The antibody covered a mostly helical surface on a phage protein from Companilactobacillus. Tyrosines lay toward one side of this patch, isoleucines and a methionine toward the other, with polar and charged residues among them and a short loop nearby.

Target sequence: MDMKQVLNIKMVSDSEFKVDVGSDVKERELEFGITDVMYHLVIKYMEYKDMKMTDSNFDKTANEYCSALNNQLHIMHDIKADKGSN

Starting antibody Fv: VH: EVQLVESGPALVKPTQTLTLTCSFSGFSLSTDGVGVSWIRQPPGKALEWLALILRFQGSDYITYSSSLKTRLTISKDTSKSQVVLTMTNMDPVDTATYYCARVNKENPLSLGDLDLWGRGTLVTVSS VL: QPVLTQPPSASGTPGQRVTISCSGSSSSIGNLLISWYQQVPGTAPKLLIYGSLFRPSGVPDRFSGSKSATSASLAISGLQSEDEADYYCAALVNSSPRRLVFGGGTKLTVL

A model of the two together, with the target as the first chain:
């Protein structure tokens, strides 16, 4: 079985990205892939800060990452709705 | 060396417009996740956030204190490594030390952090 | 706009552990990324804690942050005389657009 391309992210410039979702990708497939990436980001950050890999430490760090994602989504929306820049 | 320095008038008369310049070195406002914020502190009182300009995914994101929004304008000149804050209709209650500080989002958890501050400049508003 | 409330003062003796709280007015603070700043009198503030829990490089591990659904706390263990300063919590609050808000500050006295 060939691997299925779900998401292609290319850096167009230092701060700009082009995002393409595969044409035959189900919404569930995309969401699981993104969640897998977010999980690994949380684990990598805990390793970077030399945290013990306990359930409690994961819960705290993951909760702060959820708060951070919420901030970033709202900033993206503000920019696209032209609320923050004017 | 990474640093920020505030400059502007030490004395402003009521109703005048204050213009403050934050001159910085060692970083760029074209870098995603990097920005500058202005904060003031009246003598003996709490810190009060004024404005932010932040580079976010190829765009500049600008936001202001809700109570002061109509009096504030923040802008940048990337070629001069400067950020400018303009505050209109100054009043004696606006007497404060004004700081500029760097926002440096290295990861999602540091968004909005002011990791490096200028030494501040005192602005007195008096007739 | 959410308000971050801190006690106006706190005190301790050298070697003790002191906590400083930061609470939200009408919304859950648990959804906010809390930062803490130290301001020694006559100087600019310095970042102590970001992401509610984490220390930047160069900040001693006797400073720690924690957060619950309703409050955030800065803890200082092994209190030293040089810890005498003003302490501020801050966060980007849930508004459109996002705004940075500081708490009212806590003056820590070391006896």
């Amino acid at each position: 079985m060939d691997m299925k391309q779900v998401l292609n992210i290319k850096m167009v410039s230092d701060s700009e990205f082009k995002v393409d979702v595969g044409s035959d990708v189900k919404e569930r497939e995309l969401e699981f892939g993104i969640t897998d990436v977010m999980y690994h980001l949380v684990i990598k950050y805990m390793e970077y800060k030399d945290m013990k890999m306990t359930d409690s430490n994961f819960d705290k760090t993951a909760n702060e990452y959820c708060s951070a994602l919420n901030n970033q989504l709202h900033i993206m929306h503000d920019i696209k709705a032209d609320k923050g820049s004017n | 060396e990474v640093q920020l320095v505030e400059s502007g008038p030490a004395l402003v008369k009521p109703t005048q417009t204050l213009t403050l310049t934050c001159s910085f070195s060692g970083f760029s406002l074209s870098t995603d996740g990097v920005g500058v914020s202005w904060i003031r502190q009246p003598p003996g009182k709490a810190l009060e956030w004024l404005a932010l300009i932040l580079r976010f995914q190829g765009s500049d994101y600008i936001t202001y204190s809700s109570s002061l929004k109509t009096r504030l304008t923040i802008s940048k000149d990337t070629s001069k490594s400067q950020v400018v804050l303009t505050m209109t209709n100054m009043d004696p209650v606006d007497t404060a030390t004004y700081y500029c500080a760097r926002v440096n989002k290295e990861n999602p958890l540091s968004l909005g952090d002011l990791d490096l501050w200028g030494r501040g400049t005192l602005v007195t508003v008096s007739s | 706009q959410p308000v971050l409330t801190q006690p106006p003062s706190a005190s301790g003796t050298p070697g003790q552990r002191v906590t400083i709280s930061c609470s939200g007015s009408s919304s859950s603070i648990g959804n906010l990324l809390i930062s803490w700043y130290q301001q020694v009198p006559g100087t600019a503030p310095k970042l102590l804690i970001y992401g509610s829990l984490f220390r930047p490089s160069g900040v001693p591990d006797r400073f720690s942050g924690s957060k619950s659904a309703t409050s955030a706390s800065l803890a200082i263990s092994g209190l030293q005389s040089e810890d005498e300063a003003d302490y501020y919590c801050a966060a980007l609050v849930n508004s459109s657009p996002r705004r940075l808000v500081f708490g009212g500050g806590t003056k820590l006295t070391v006896l």

Numbering runs sequentially along each chain, following no antibody scheme, and antibody residues are marked heavy or light. All structures and binding effects came from computation, and none was measured.

At the start, heavy CDR2 lay over target Ile75, Met76 and Ile79, while heavy CDR3 reached target Tyr45 and Tyr65. The light chain surrounded target Glu64 and extended along the helix to His74 and Asp78. Each design was compared with the baseline, the best design up to that point.

## Design 1

Leucine in place of heavy Ser30 and isoleucine in place of heavy Tyr61 were predicted to weaken binding greatly. The serine had no steady contact, but the tyrosine had rested against target Ile75, Asp78, Ile79 and Gly84 and hydrogen-bonded to Asp78. Losing its ring and hydroxyl was the likelier cause, although the new complex could not be modelled reliably.

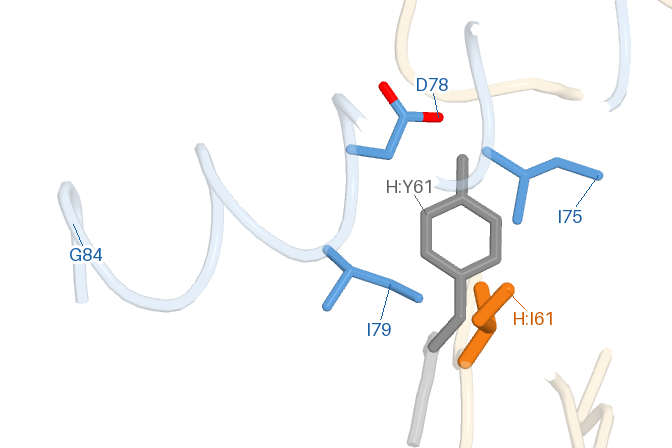
Isoleucine (orange) in place of heavy Tyr61 (gray), with target Ile75, Asp78, Ile79 and Gly84 in blue. Dashes in these pictures mark polar contacts in a single prediction; the text goes by what most predictions agree on, which may be fewer bonds.

## Design 2

Isoleucine in place of heavy Asn107, leucine in place of light Phe54 and glycine in place of light Asn94 weakened predicted binding. The isoleucine gained packing against target Tyr45, but the leucine lost the ring's contacts with target Lys49 and Met51, and the glycine gave up faint ones with target Asn70 and Asn71. Together, these losses may have outweighed the gain.

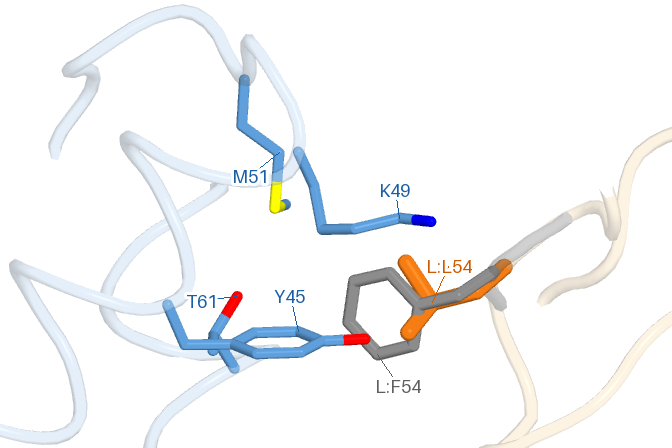
Leucine in place of light Phe54, with target Tyr45, Lys49, Met51 and Thr61.

## Design 3

With aspartate in place of heavy Ser59 and tyrosine in place of light Phe54, predicted binding hardly changed. The aspartate formed a salt bridge with target Lys83, and the tyrosine added a hydrogen bond to target Thr61. Polar groups must shed water to pair up, which may have cancelled the benefit. The starting design remained the baseline.

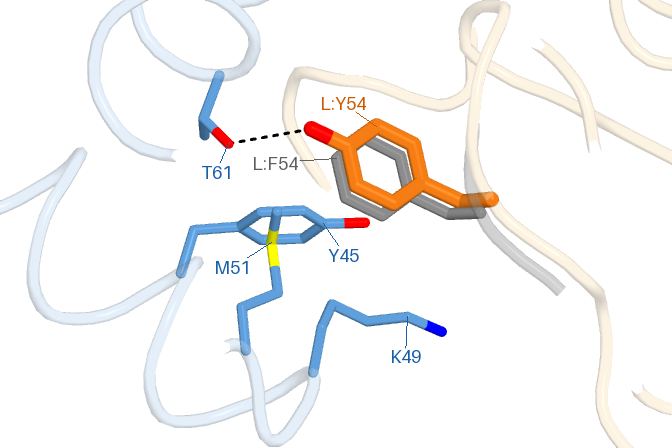
Tyrosine in place of light Phe54, with target Tyr45, Lys49, Met51 and Thr61.

## Design 4

Proline in place of heavy Leu109, lysine in place of light Tyr50 and arginine in place of light Gly51 were predicted to weaken binding. The leucine had nestled against target Tyr45, Glu64 and Tyr65, and the tyrosine had hydrogen-bonded to target Tyr45. Removing both partners of that ring plausibly hurt, but no dependable structure emerged to confirm it.

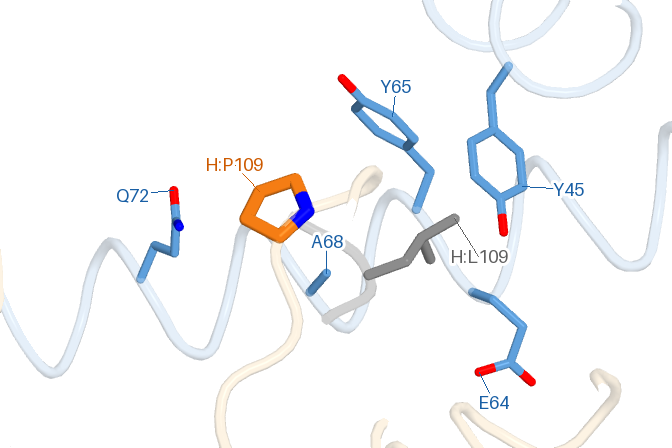
Proline in place of heavy Leu109, with target Tyr45, Glu64 and Tyr65.

## Design 5

Methionine in place of heavy Pro108 and phenylalanine in place of light Leu53 were predicted to strengthen binding. Where proline had packed only against target Tyr65, methionine also reached Ala68 and Leu69, suggesting that a long, flexible side chain suited this nonpolar surface. The phenylalanine kept the leucine's contacts with target Lys60 and Glu64. Both edits entered the baseline.

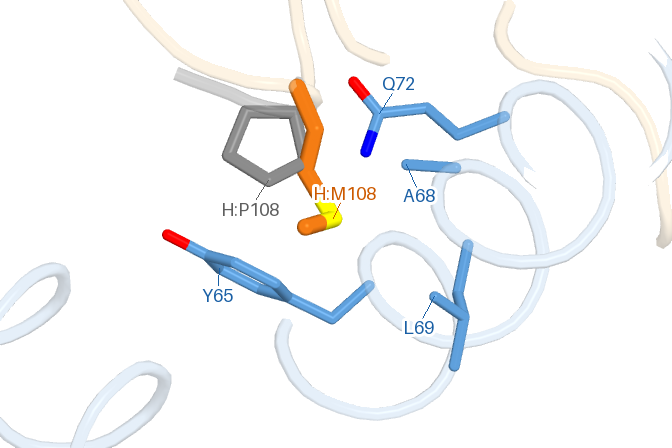
Methionine in place of heavy Pro108, with target Tyr65, Ala68 and Leu69.

## Design 6

Threonine in place of heavy Gln57, proline in place of heavy Glu106 and histidine in place of light Asn31 weakened binding in the model. The shorter threonine lost glutamine's packing against target Met76, while the histidine preserved a backbone hydrogen bond to target Ser67. Heavy position 106 had no lasting contact either way, though proline may have constrained the loop.

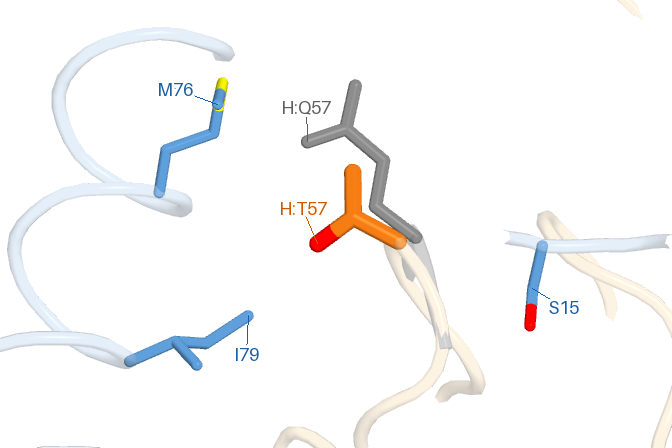
Threonine in place of heavy Gln57, with target Ser15, Met76 and Ile79.

## Design 7

Phenylalanine in place of heavy Gly112 and arginine in place of light Gly30 left predicted binding about the same. The new ring met target Ile75, whereas the arginine only grazed target Glu64. Heavy Met108 shifted toward target Leu41, Val42 and Tyr45, and light Phe54 lost its packing against target Lys49. Gains and losses may have balanced, and the baseline stood.

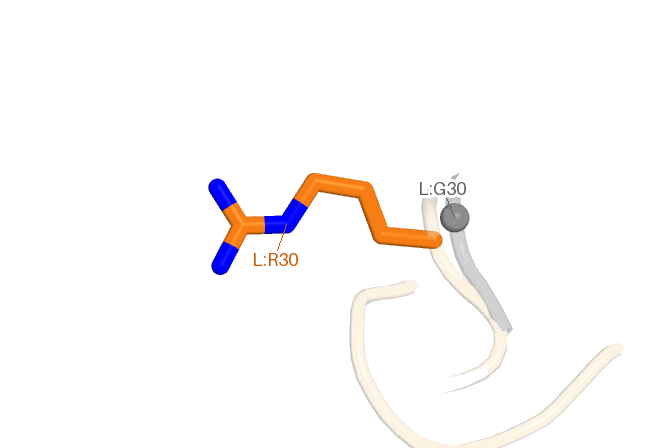
Arginine in place of light Gly30, with no target residue near enough to draw.

## Design 8

Methionine in place of heavy Gln57, aspartate in place of heavy Asn107 and arginine in place of light Gly30 strengthened predicted binding. The methionine offered target Met76 a less polar partner. The aspartate packed against target Tyr45 and hydrogen-bonded to it, where asparagine had only brushed it; a carboxylate is a good acceptor for a tyrosine hydroxyl. The arginine stayed peripheral. All three edits were carried forward, their separate shares unknown.

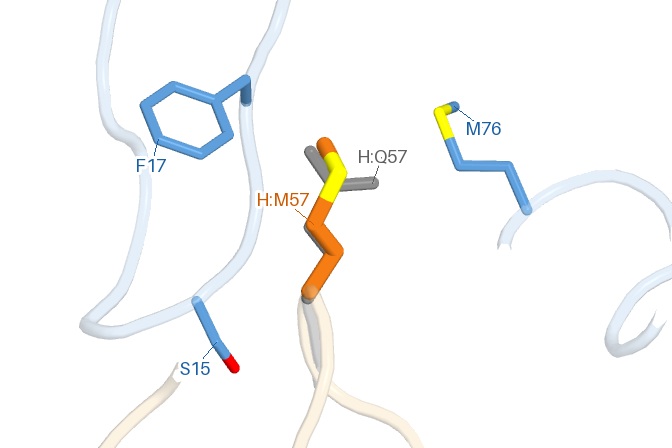
Methionine in place of heavy Gln57, with target Ser15, Phe17 and Met76.

## Design 9

Tyrosine in place of light Phe53, leucine in place of light Phe54 and leucine in place of light Arg98 made no clear difference to predicted binding. The tyrosine kept the same partners. Light Leu54 again lost target Lys49 and Met51, and light Leu98 traded hydrogen bonds with target Asn71 and His74 for packing against Asn71 and Ile75. A new salt bridge from heavy Asp107 to target Lys49 may have helped compensate. None of the edits was kept.

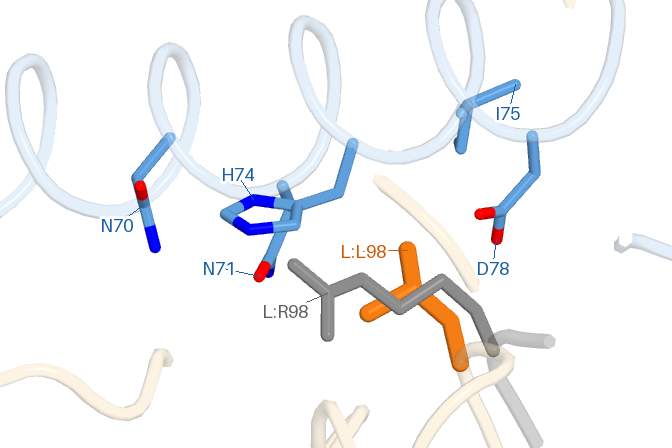
Leucine in place of light Arg98, with target Asn71, His74 and Ile75.

## Design 10

Leucine in place of heavy Ser59, glutamate in place of heavy Asp107 and aspartate in place of light Asn31 were predicted to weaken binding. The leucine still met target Ile79, and light position 31 remained marginal. Glutamate kept the charge but lost the hydrogen bond and packing with target Tyr45, while heavy Met108 lost target Leu41 and Tyr45. The longer acid may have fitted this loop poorly.

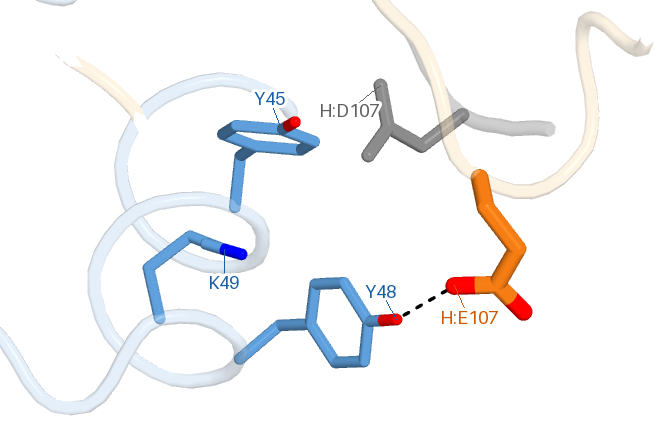
Glutamate in place of heavy Asp107, with target Tyr45, Tyr48 and Lys49.

## Design 11

With tyrosine in place of light Phe53, tryptophan in place of light Phe54 and glutamine in place of light Arg98, predicted binding held level. The rings retained their predecessors' partners except target Lys49. Glutamine lost target His74 but still hydrogen-bonded to Asn71 and gained packing against Ile75. These seemed to be even exchanges, and the baseline stayed.

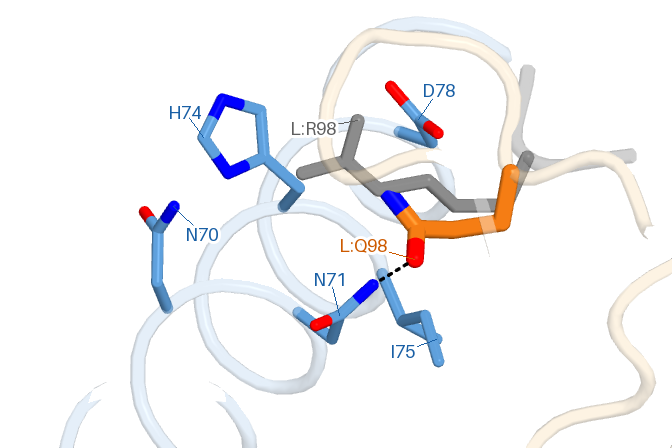
Glutamine in place of light Arg98, with target Asn71, His74 and Ile75.

## Design 12

Asparagine in place of heavy Gly58, tryptophan in place of light Arg55 and tyrosine in place of light Arg98 left computed binding essentially unchanged. The asparagine hydrogen-bonded to target Ser15, the tryptophan's backbone bonded to target Lys49, and the tyrosine lay across target Asn71, His74 and Ile75. Packing lost elsewhere, at target Ser67, Gln72 and Ile79, perhaps offset this. The edits were dropped.

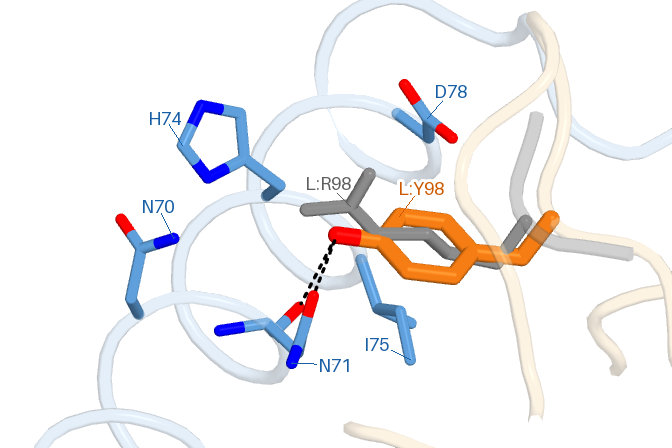
Tyrosine in place of light Arg98, with target Asn71, His74 and Ile75.

## Design 13

Glutamine in place of heavy Lys105, asparagine in place of light Leu32 and histidine in place of light Ser52 sharply weakened predicted binding. The glutamine and histidine retained hydrogen bonds to target Gln72 and Glu64, respectively, and the asparagine lost only faint contacts. Heavy Met108 slid from target Leu41 and Tyr45 toward Ala68 and Leu69. Lost charge or added bulk may have mattered, but the contacts did not explain so large a drop.

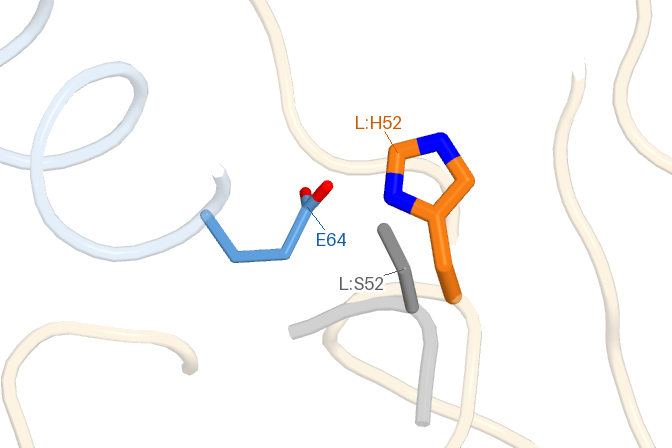
Histidine in place of light Ser52, with target Glu64.

## Design 14

Phenylalanine in place of heavy Asp32, aspartate in place of light Tyr50 and tyrosine in place of light Leu92 were predicted to weaken binding severely. The phenylalanine settled against target Ser15, and the new tyrosine found no steady partner. The aspartate, probably too short, lost light Tyr50's hydrogen bonds to target Tyr45 and Lys49. Heavy Lys105 and heavy Asp107 also lost hydrogen bonds, suggesting a disturbance across both chains.

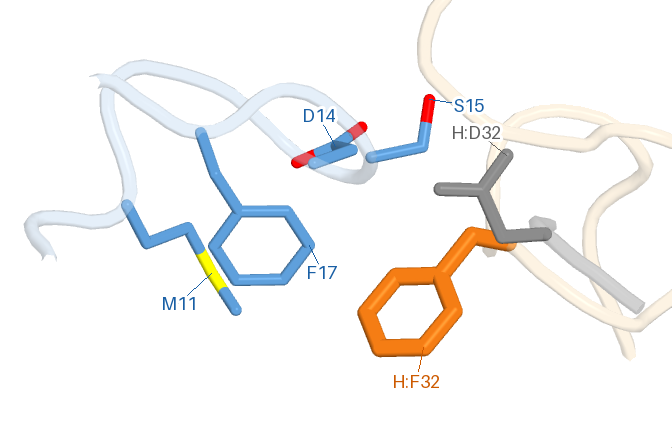
Phenylalanine in place of heavy Asp32, with target Asp14, Ser15 and Phe17.

## Design 15

Asparagine in place of heavy Leu109 and serine in place of light Arg30 weakened modelled binding. Light position 30 stayed on the fringe. The asparagine lost leucine's packing against target Tyr45, Glu64 and Tyr65, and the same loop lost hydrogen bonds to target Tyr45 and Gln72. Although similar in size to leucine, a polar amide probably suited these aromatic rings poorly.

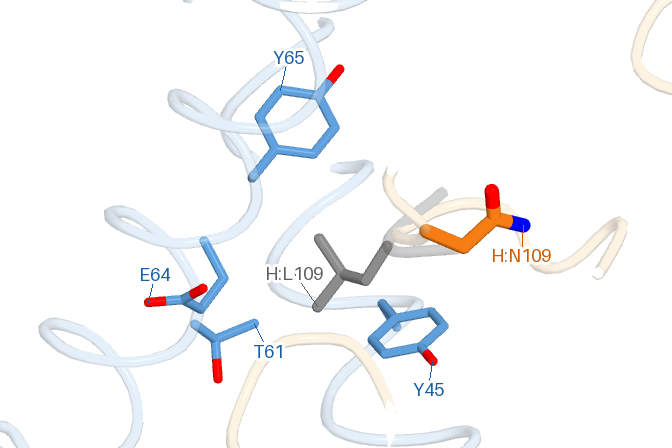
Asparagine in place of heavy Leu109, with target Tyr45, Glu64 and Tyr65.

## Design 16

Asparagine in place of heavy Asp32, phenylalanine in place of heavy Gly112 and asparagine in place of light Leu32 were predicted to strengthen binding. All three positions had made little or no contact. Now heavy Asn32 rested against target Ser15, heavy Phe112 covered target Ile75, and light Asn32 hydrogen-bonded to target Asn71. Heavy Arg55 and the backbone of heavy Gly58 also bonded to target Ser15.

All three edits joined the baseline. Heavy Phe112 and light Asn32 had each appeared in designs that brought no gain, so their value may have depended on the accompanying edits.

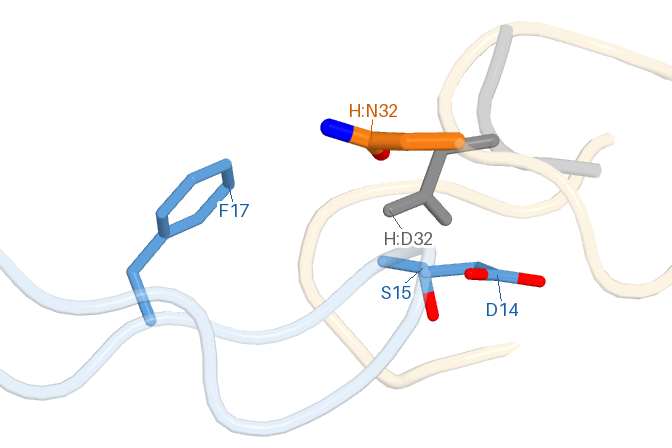
Asparagine in place of heavy Asp32, with target Asp14, Ser15 and Phe17.

## Design 17

Isoleucine in place of heavy Leu109, leucine in place of heavy Ser110 and leucine in place of heavy Phe112 weakened predicted binding. Heavy Leu110 gained packing against target Gln72, but the isoleucine lost target Glu64, and heavy Leu112 only skimmed target Ile75. The contacts just gained at target Ser15 also disappeared. Shape apparently mattered here as well as nonpolar character.

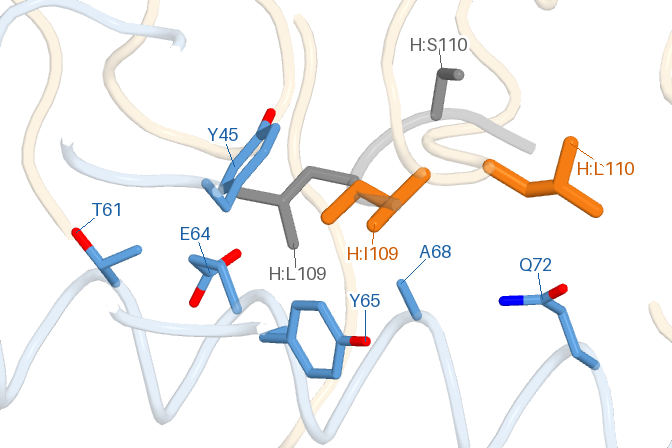
Isoleucine in place of heavy Leu109 and leucine in place of heavy Ser110, with target Tyr45, Glu64, Tyr65 and Gln72.

## What the predictions favored

Design 16 was the best overall, with a confidently modelled interface and far stronger predicted binding than the start. It carried heavy Asn32, Met57, Asp107, Met108 and Phe112, together with light Arg30, Asn32 and Phe53.

Final antibody Fv: VH: EVQLVESGPALVKPTQTLTLTCSFSGFSLSTNGVGVSWIRQPPGKALEWLALILRFMGSDYITYSSSLKTRLTISKDTSKSQVVLTMTNMDPVDTATYYCARVNKEDMLSLFDLDLWGRGTLVTVSS VL: QPVLTQPPSASGTPGQRVTISCSGSSSSIRNNLISWYQQVPGTAPKLLIYGSFFRPSGVPDRFSGSKSATSASLAISGLQSEDEADYYCAALVNSSPRRLVFGGGTKLTVL

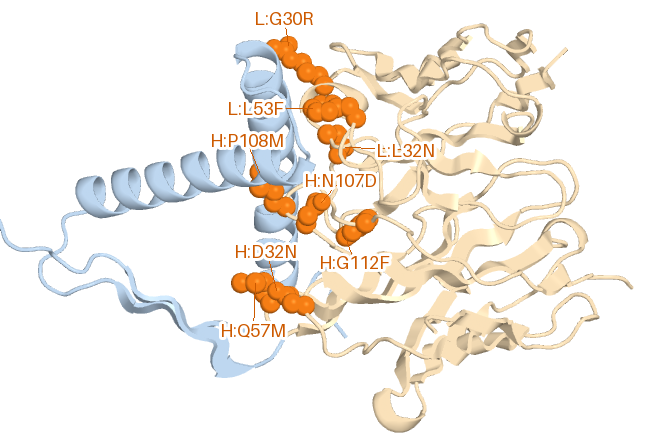
The whole final complex, with the target pale blue, the antibody pale orange and side chains that differ from the start as orange spheres.

The predictions favored close packing on two patches, though the edits came in groups and each residue's role remained an inference. Around target Tyr45 and Tyr65, they favored leucine at heavy 109, flexible methionine at heavy 108, and hydrogen bonds from a short acid at heavy 107 and tyrosine at light 50. Over target Ile75, Met76 and Ile79, they favored aromatic rings at heavy 56, 61 and 112, with methionine at heavy 57.

Polar partners completed the favored interface: light Ser52 and light Lys67 for target Glu64, heavy Lys105 for target Gln72, and asparagines at heavy 32 and light 32 for target Ser15 and Asn71. Light 53 and 54 accepted alternative aromatic rings, and light 98 tolerated varied chemistry.

Designs fared worse in the predictions when they replaced heavy Tyr61, heavy Leu109 or light Tyr50, lengthened the acid at heavy 107, or changed heavy Lys105 and light Ser52 together. An extra hydrogen bond or salt bridge did not guarantee a gain. The favored designs added contacts while leaving these central side chains in place.